Interviewer: The target is an antibiotic biosynthesis monooxygenase from Sphingomonadaceae: MISLMSVHTVAPGREEEYVAIQRMLWAKTWELEPETVRYEHYRATKPGQFVSILTFKDLAAFLEHQIADYHDDVAWDGLFIEHELQWIDPIPGAHTLAQSEIPPLPADIDEKRKVYADMLPSERPQWWGPILAHKEALA

The starting nanobody, numbered sequentially along its chain, is: QVQLVESGGGLVQVGGSLRLSCVVSGSSFDAYSVGWYRQAPGKRREMVADIMFRGSLNYAGSVKGRFTISRDNAKKTSYLQMNNVKPEDTGVYYCRLQQFQTYWGQGTQVTVSS

Backbone model:
Amino acid sequence: MISLMSVHTVAPGREEEYVAIQRMLWAKTWELEPETVRYEHYRATKPGQFVSILTFKDLAAFLEHQIADYHDDVAWDGLFIEHELQWIDPIPGAHTLAQSEIPPLPADIDEKRKVYADMLPSERPQWWGPILAHKEALA
Amino acid sequence: QVQLVESGGGLVQVGGSLRLSCVVSGSSFDAYSVGWYRQAPGKRREMVADIMFRGSLNYAGSVKGRFTISRDNAKKTSYLQMNNVKPEDTGVYYCRLQQFQTYWGQGTQVTVSS
Repeated sequence: MISLMSVHTVAPGREEEYVAIQRMLWAKTWELEPETVRYEHYRATKPGQFVSILTFKDLAAFLEHQIADYHDDVAWDGLFIEHELQWIDPIPGAHTLAQSEIPPLPADIDEKRKVYADMLPSERPQWWGPILAHKEALA
Repeated sequence: QVQLVESGGGLVQVGGSLRLSCVVSGSSFDAYSVGWYRQAPGKRREMVADIMFRGSLNYAGSVKGRFTISRDNAKKTSYLQMNNVKPEDTGVYYCRLQQFQTYWGQGTQVTVSS
């Protein structure tokens, strides 16, 4: 599993435009990407703030989502006054999803996928402690 | 480790121009959203300009048309071109990188004199 949380603060007066984009992305993702586990968008209580939770089966599913053509025409320009994306990981014993695994990149990974793979840390943050055994140590 | 070093700040007269630079080391710069934020005395840090990792641009309404953000991936550098500066542009300017973690530079002071 690979899970992400985005927090977007949208420019005043552009909230409906943002929601229309999120509806399109939601529909395309669920239509075209069967290895999507969770892809949900929320309005938060702070003005203009939106939260999204994304979970993909594995690294390959995450990369297929990132390179998908329907992103190419999205008009994001000028929509945000703030944006943040975080990798979020299941806490052992405190949820139902499998813990995240980020395997070593395939040696033959193409440049388009590699750019998006570089968004993910190669290792878990040290302050998480030993939440998961690294997959490369088992291989 | 990721390090961000801002430069180019200083004193500039109203209506003048200034160019800020942020040099990044210790990361694959291309995969990051890169942005410029500012903090005036007694105010919250706010976004001035941002280039998202997919290339989309965002500007604060107060600087749109006057400021231009750019990046040079080969030099791992972001630039903020500040034109037609106003007294309200005075503050500390911070470079930000975002890739599942957020990194900040130490800031560079810009002072607009009348």

Designer: Every structure and binding effect here is a computed prediction, not a measurement.

Interviewer: The binder's T102, in CDR3, has no steady target contact. Could T102S boost binding?

Designer: No, predicted binding stays about level. Serine makes no steady contact either, and although the binder's R96 and Q98 rearrange their hydrogen bonds, the starting design remains the parent sequence.

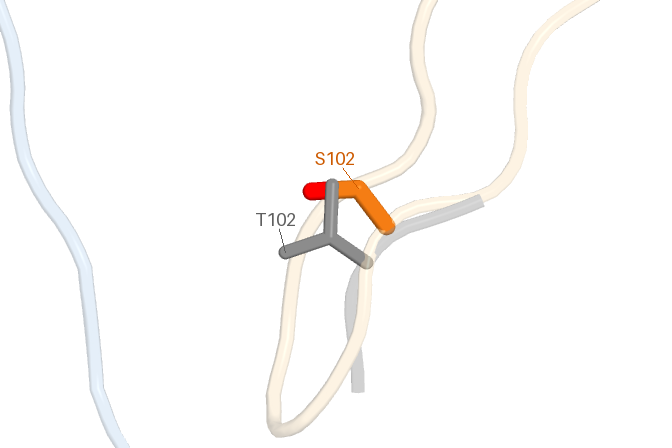
T102S has no target residue near enough to draw; close-ups show old side chains gray, new ones orange and target residues blue. Each close-up shows one of several predicted models, with close polar atoms joined by dashes; the text follows the consensus of the predictions, so the two can differ.

Interviewer: The binder's S28 grazes target D118, N58 hydrogen-bonds to the backbone of G78, L79 and F80, and Q98 lies against E84 and L85. How would you characterise S28Y+N58W+Q98W?

Designer: Very unfavourable: predicted binding suffers badly, and no reliable pose emerges. Bulky aromatics may crowd sites suited to polar amides, but no single change can be blamed.

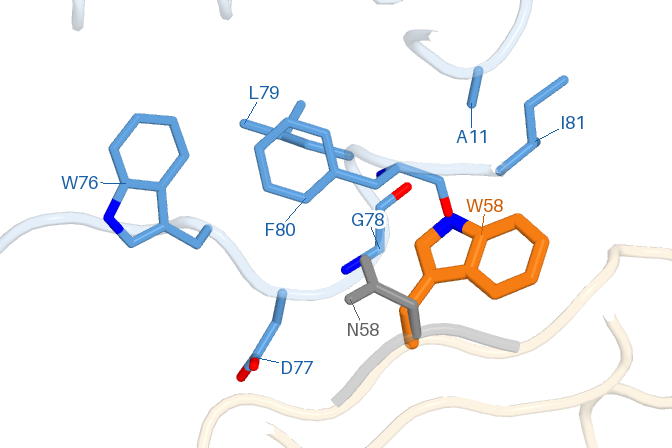
N58W, overlaid on the parent's pose, near target W76 to I81.

Interviewer: The binder's M52 rests on target F80 and H83, F53 on Y116 and M119, and F100 among L4, L85 to W87 and M119 to P121. Does M52Y+F53T+F100K hold on as well?

Designer: No, it is predicted to hold far less well, with no convincing placement. Lysine would bring charge into largely nonpolar surroundings, though the other changes may also hurt.

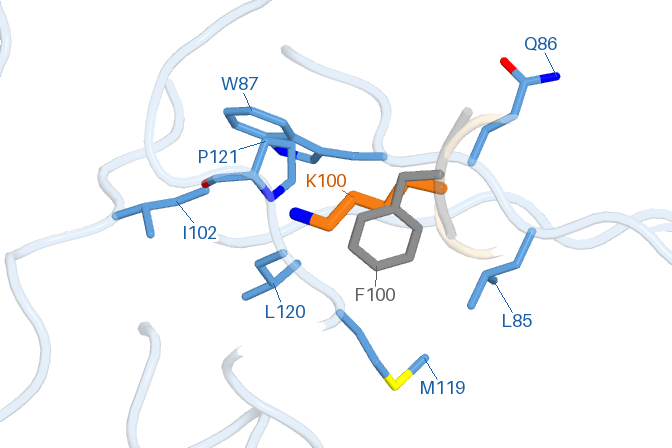
F100K, overlaid on the parent's pose, near target L85 to W87 and M119 to P121.

Interviewer: The binder's R96 forms a salt bridge with target E82. Could N58Y+R96I+F100L, which also alters the loop-binding N58 and nestled F100, boost binding?

Designer: No, predicted binding drops sharply, and the pose is uncertain. Isoleucine cannot form that salt bridge, and tyrosine cannot copy asparagine's bonding geometry, but the effects are inseparable here.

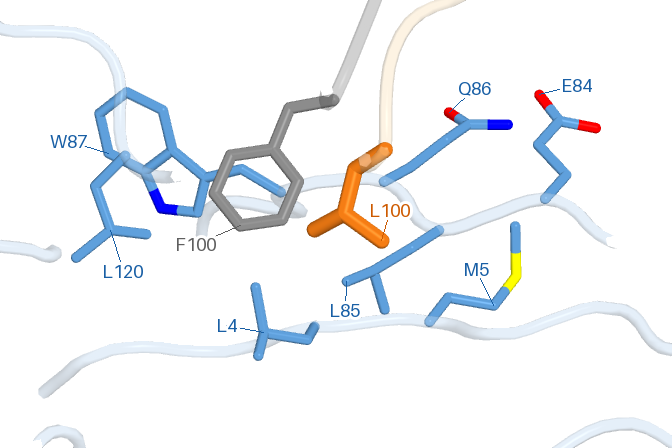
F100L, overlaid on the parent's pose, near target L4 and E84 to W87.

Interviewer: The binder's S56 touches target W76, F53 covers Y116 and M119, and Q98 bonds to L85's backbone. What is the effect of F53Q+S56K+Q98L?

Designer: Strongly unfavourable in the prediction, with no dependable complex. Losing both an aromatic ring and a hydrogen-bonding amide could explain it, as could crowding by lysine.

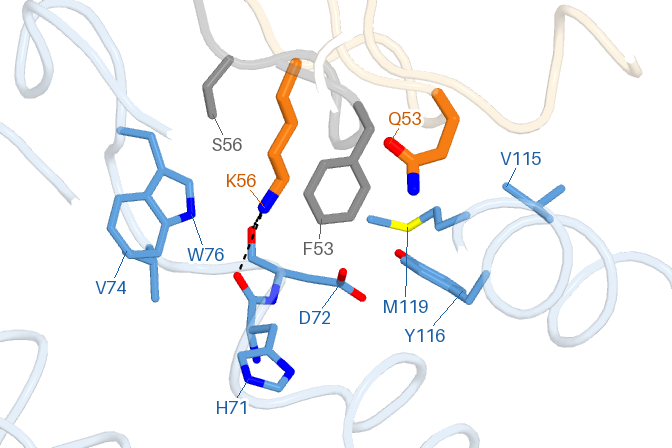
S56K and F53Q near target H71, W76, Y116 and M119.

Interviewer: In the binder's CDR1, D30 has no steady contact and A31 leans on target D118. With CDR3's F100 by L4 and W87 also changing, does D30V+A31G+F100L still hold on?

Designer: Yes, and it is predicted to hold better, so it becomes the parent sequence. V30 now packs against target V115, G31 skims V115 and M119, and L100 keeps phenylalanine's partners. Replacing an acid near target D118 with a hydrophobic group may help, though the credit cannot be divided. Leucine is evidently tolerated at 100, which points to its companions in the earlier mutant.

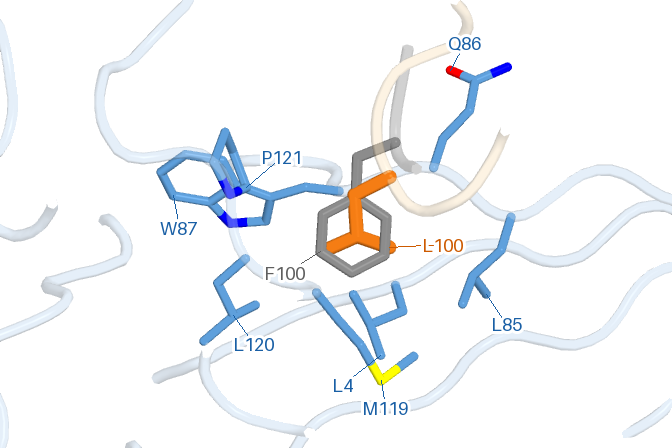
F100L among target L4, L85 to W87 and M119 to P121.

Interviewer: The binder's T102 still has no steady partner. Could T102S boost binding in this background?

Designer: No, binding is expected to stay about level, and threonine remains. Other contacts shuffle, but serine gains none, suggesting that the methyl group matters little.

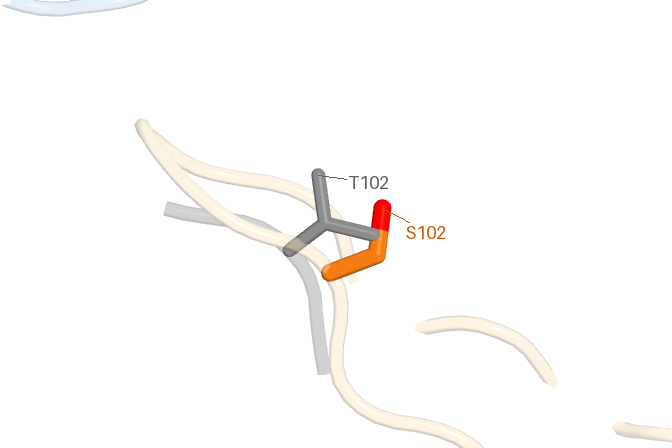
T102S, with no target residue close enough to draw.

Interviewer: The binder's G26 has no steady contact, D50 hydrogen-bonds to target H83, and N58 holds the G78 to F80 backbone. Characterise G26W+D50N+N58Q.

Designer: Very unfavourable: modelled binding falls steeply, leaving no trustworthy pose. Removing a charge or lengthening an amide could upset precise hydrogen bonds, and tryptophan might distort CDR1.

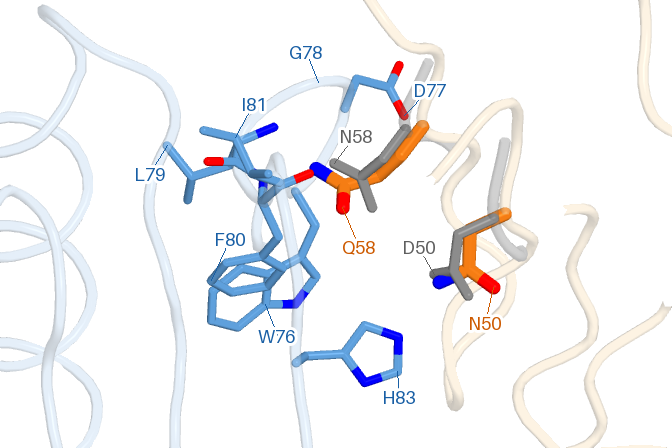
N58Q and D50N near target W76 to I81 and H83.

Interviewer: The binder's G31 only brushes target V115 and M119. Does G31S hold on as well?

Designer: Yes, about as well in the prediction. Serine settles against V115, and the binder's M52 reaches W76, without a clear benefit. A small side chain seems acceptable, but glycine stays.

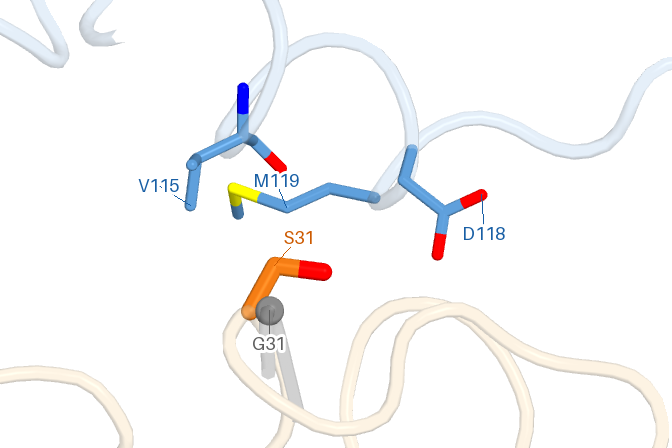
G31S beside target V115, D118 and M119.

Interviewer: In CDR3, Q99 lies against target M119. Could Q99G boost binding?

Designer: Yes, it is predicted to, and this mutant becomes the parent sequence. Glycine hardly touches L85 and M119, but the binder's Y32 now engages D118 and M52 meets W76, while R54 loses Y116 and one bond to Q66. The extra room or flexibility may let the loops seat better.

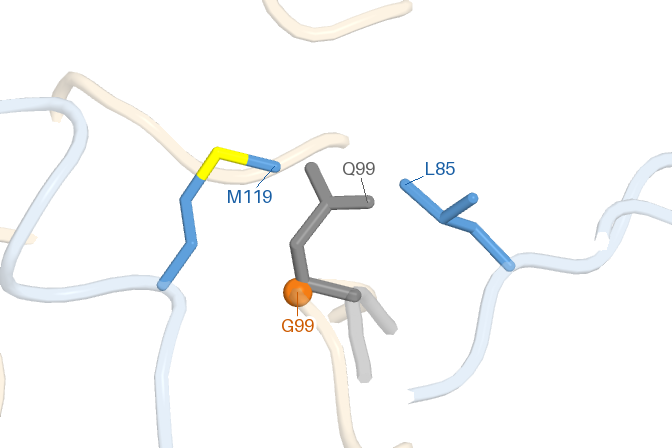
Q99G beside target L85 and M119.

Interviewer: The binder's Y32 now rests on target D118 and bonds to its backbone. What does Y32H do?

Designer: It is favourable: predicted binding improves, and the parent sequence takes it on. Histidine keeps the packing but loses the hydrogen bond, while the binder's R96 gains one to H83. A smaller ring may fit better beside the acid, though the contacts don't fully explain the gain.

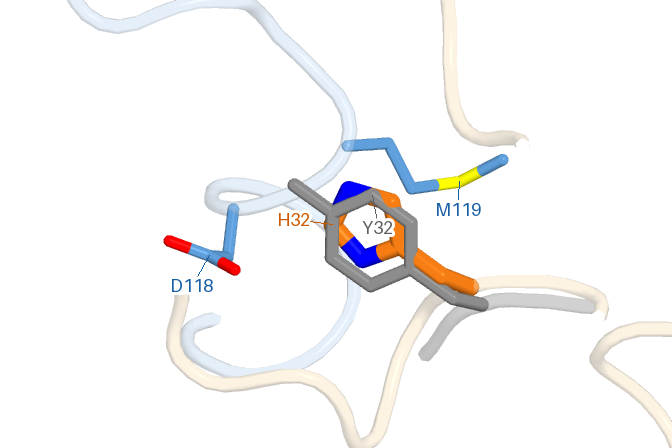
Y32H beside target D118 and M119.

Interviewer: The binder's S28 now hydrogen-bonds to target D118 through both backbone and side chain. Does S28N still hold on?

Designer: Yes, it is expected to hold about as well, so serine stays. Asparagine keeps the backbone bond to D118 and reaches V115's backbone, while R96 loses its new bond to H83. It looks like an even trade.

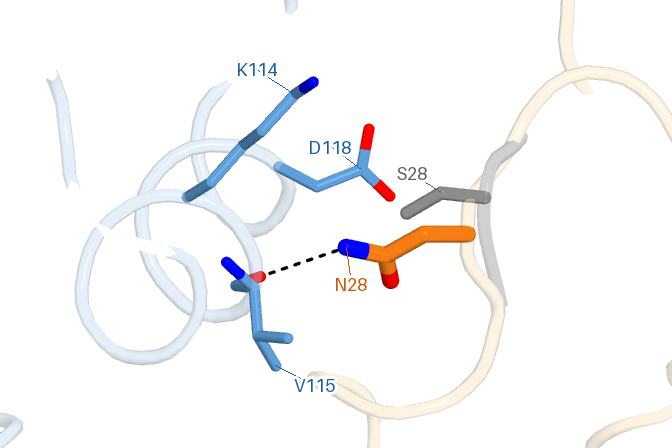
S28N near target K114, V115 and D118.

Interviewer: The binder's L100 sits among target L4, F62, L85, W87, M119 and L120, its backbone bonded to W87 and M119. Could L100H boost binding?

Designer: No, computed binding is greatly reduced. The backbone bonds survive, but histidine packs only against L120 and P121, and the binder's Y37 lets go of E82. As this change comes alone, it is good evidence that the pocket prefers a nonpolar side chain.

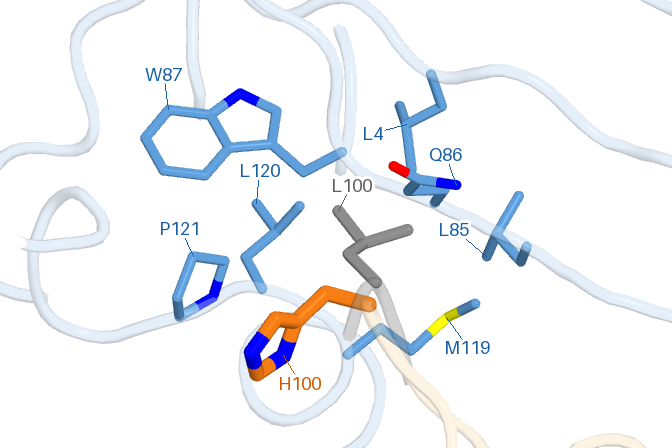
L100H among target L4, L85 to W87 and M119 to P121.

Interviewer: Returning to S28 and its bonds to target D118, how would you characterise S28K?

Designer: Neutral: computed binding is essentially unaltered, so it isn't kept. Lysine bonds to the backbone of D118 and L120, and the binder's backbone from 29 to 31 engages D118. However, R96 loses a bond to H83 and Q101 leaves P121. Extra hydrogen bonds need not mean a net gain.

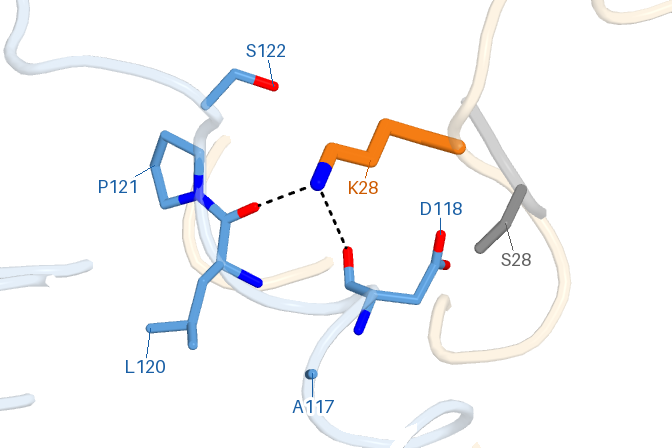
S28K near target D118 and L120 to S122.

Interviewer: In CDR2, L57 binds target D77 and G78 through its backbone. Does L57R hold on as well?

Designer: Yes, just about as well by prediction, and leucine remains. Arginine preserves those bonds but forms no salt bridge with D77. The main chain seems to do the work here.

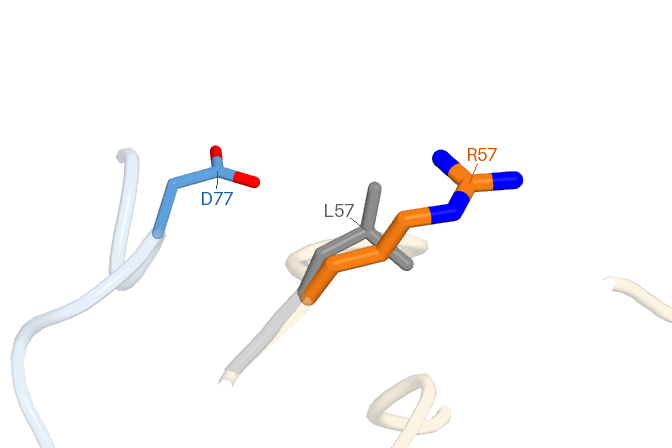
L57R beside target D77.

Interviewer: The binder's H32 touches target D118, M52 covers W76, F80 and H83, and Q98 bonds to H83 while lying along E84 and L85. Could H32W+M52L+Q98D boost binding?

Designer: No, it is predicted to weaken binding severely. W32 engages D118 and M119, and L52 keeps methionine's partners, but D98 only grazes H83. A shorter, acidic side chain near target E82 and E84 is the leading suspect, although it is not tested alone.

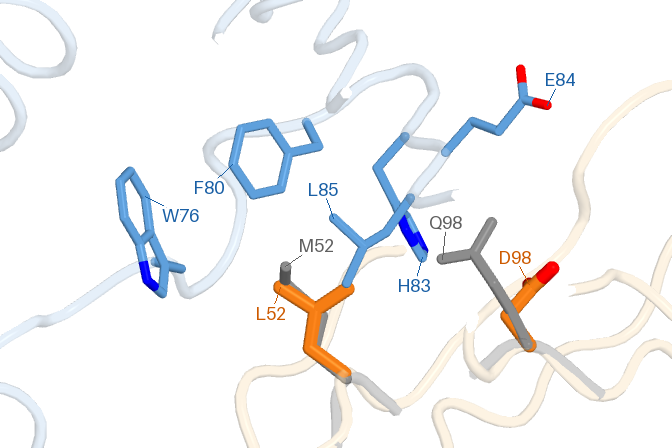
M52L and Q98D near target W76, F80 and H83 to L85.

Interviewer: The binder's D50 bonds to target H83, while T102 and Y103 just brush L85 and P121, respectively. Characterise D50N+T102Y+Y103L.

Designer: Highly unfavourable: predicted binding suffers, and no credible pose is found. D50N recurs in a poor mutant, hinting that H83 prefers a charged partner, but the CDR3 changes could also be responsible.

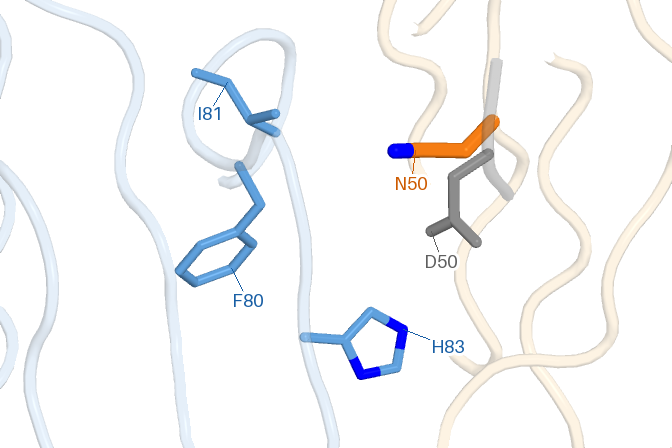
D50N near target F80, I81 and H83.

Interviewer: The binder's V30 meets target V115, N58 grips the G78 to F80 backbone, and L100 fills its pocket. Does V30I+N58D+L100N still hold on?

Designer: No, the prediction is a far weaker hold, without a settled pose. Aspartate cannot donate hydrogen bonds as asparagine does, and a polar group at 100 probably suits the pocket poorly. Either could contribute.

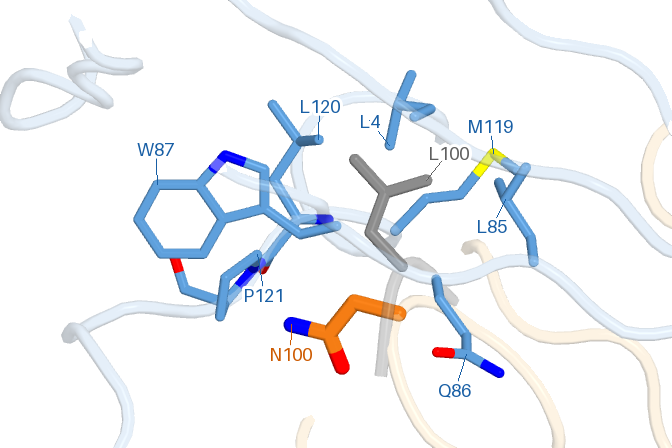
L100N among target L4, L85 to W87 and M119 to P121.

Interviewer: Which design comes out best overall?

Designer: The one carrying D30V+A31G+Y32H+Q99G+F100L, which has a confidently modelled interface and is predicted to bind far better than the start: QVQLVESGGGLVQVGGSLRLSCVVSGSSFVGHSVGWYRQAPGKRREMVADIMFRGSLNYAGSVKGRFTISRDNAKKTSYLQMNNVKPEDTGVYYCRLQGLQTYWGQGTQVTVSS

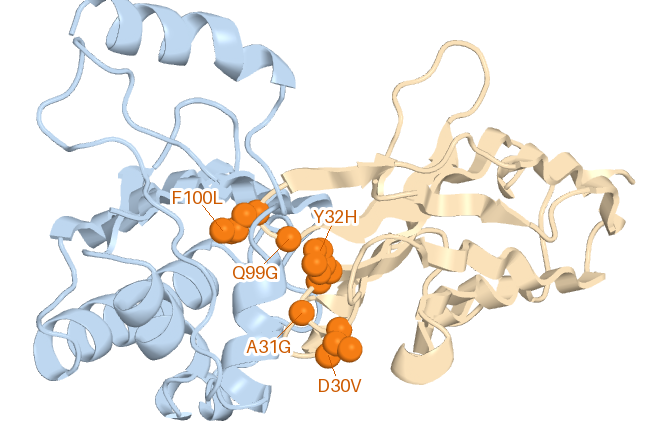
The final complex, with the target pale blue, the binder pale orange and changed side chains as orange spheres.

Interviewer: So what does this target want from a binder?

Designer: The predictions favour a hydrophobic anchor at binder position 100, leucine or phenylalanine, in the pocket around target L4, L85, W87 and M119. Beside it they favour glycine at 99. Facing the target's helix at V115 and D118, they favour histidine at 32, with valine at 30 and a small residue at 31, although valine's contribution is never isolated.

Along the target's strand, the best model keeps polar partners: Y37 and R96 for E82, and D50 and Q98 for H83. N58 holds the neighbouring loop's backbone, M52 covers W76 and F80, F53 covers Y116 and M119, and R54 bonds to Q66 and H71. Mutants altering 50, 52, 53, 58, 96 or 98 all fare much worse, though always with other changes present.

Positions 28, 57 and 102 tolerate the single changes tried, without predicted gain. Above all, the predictions argue against polar or charged side chains at 100, and for caution in changing the length, charge or bulk of the residues that hydrogen-bond to the target from G78 to L85.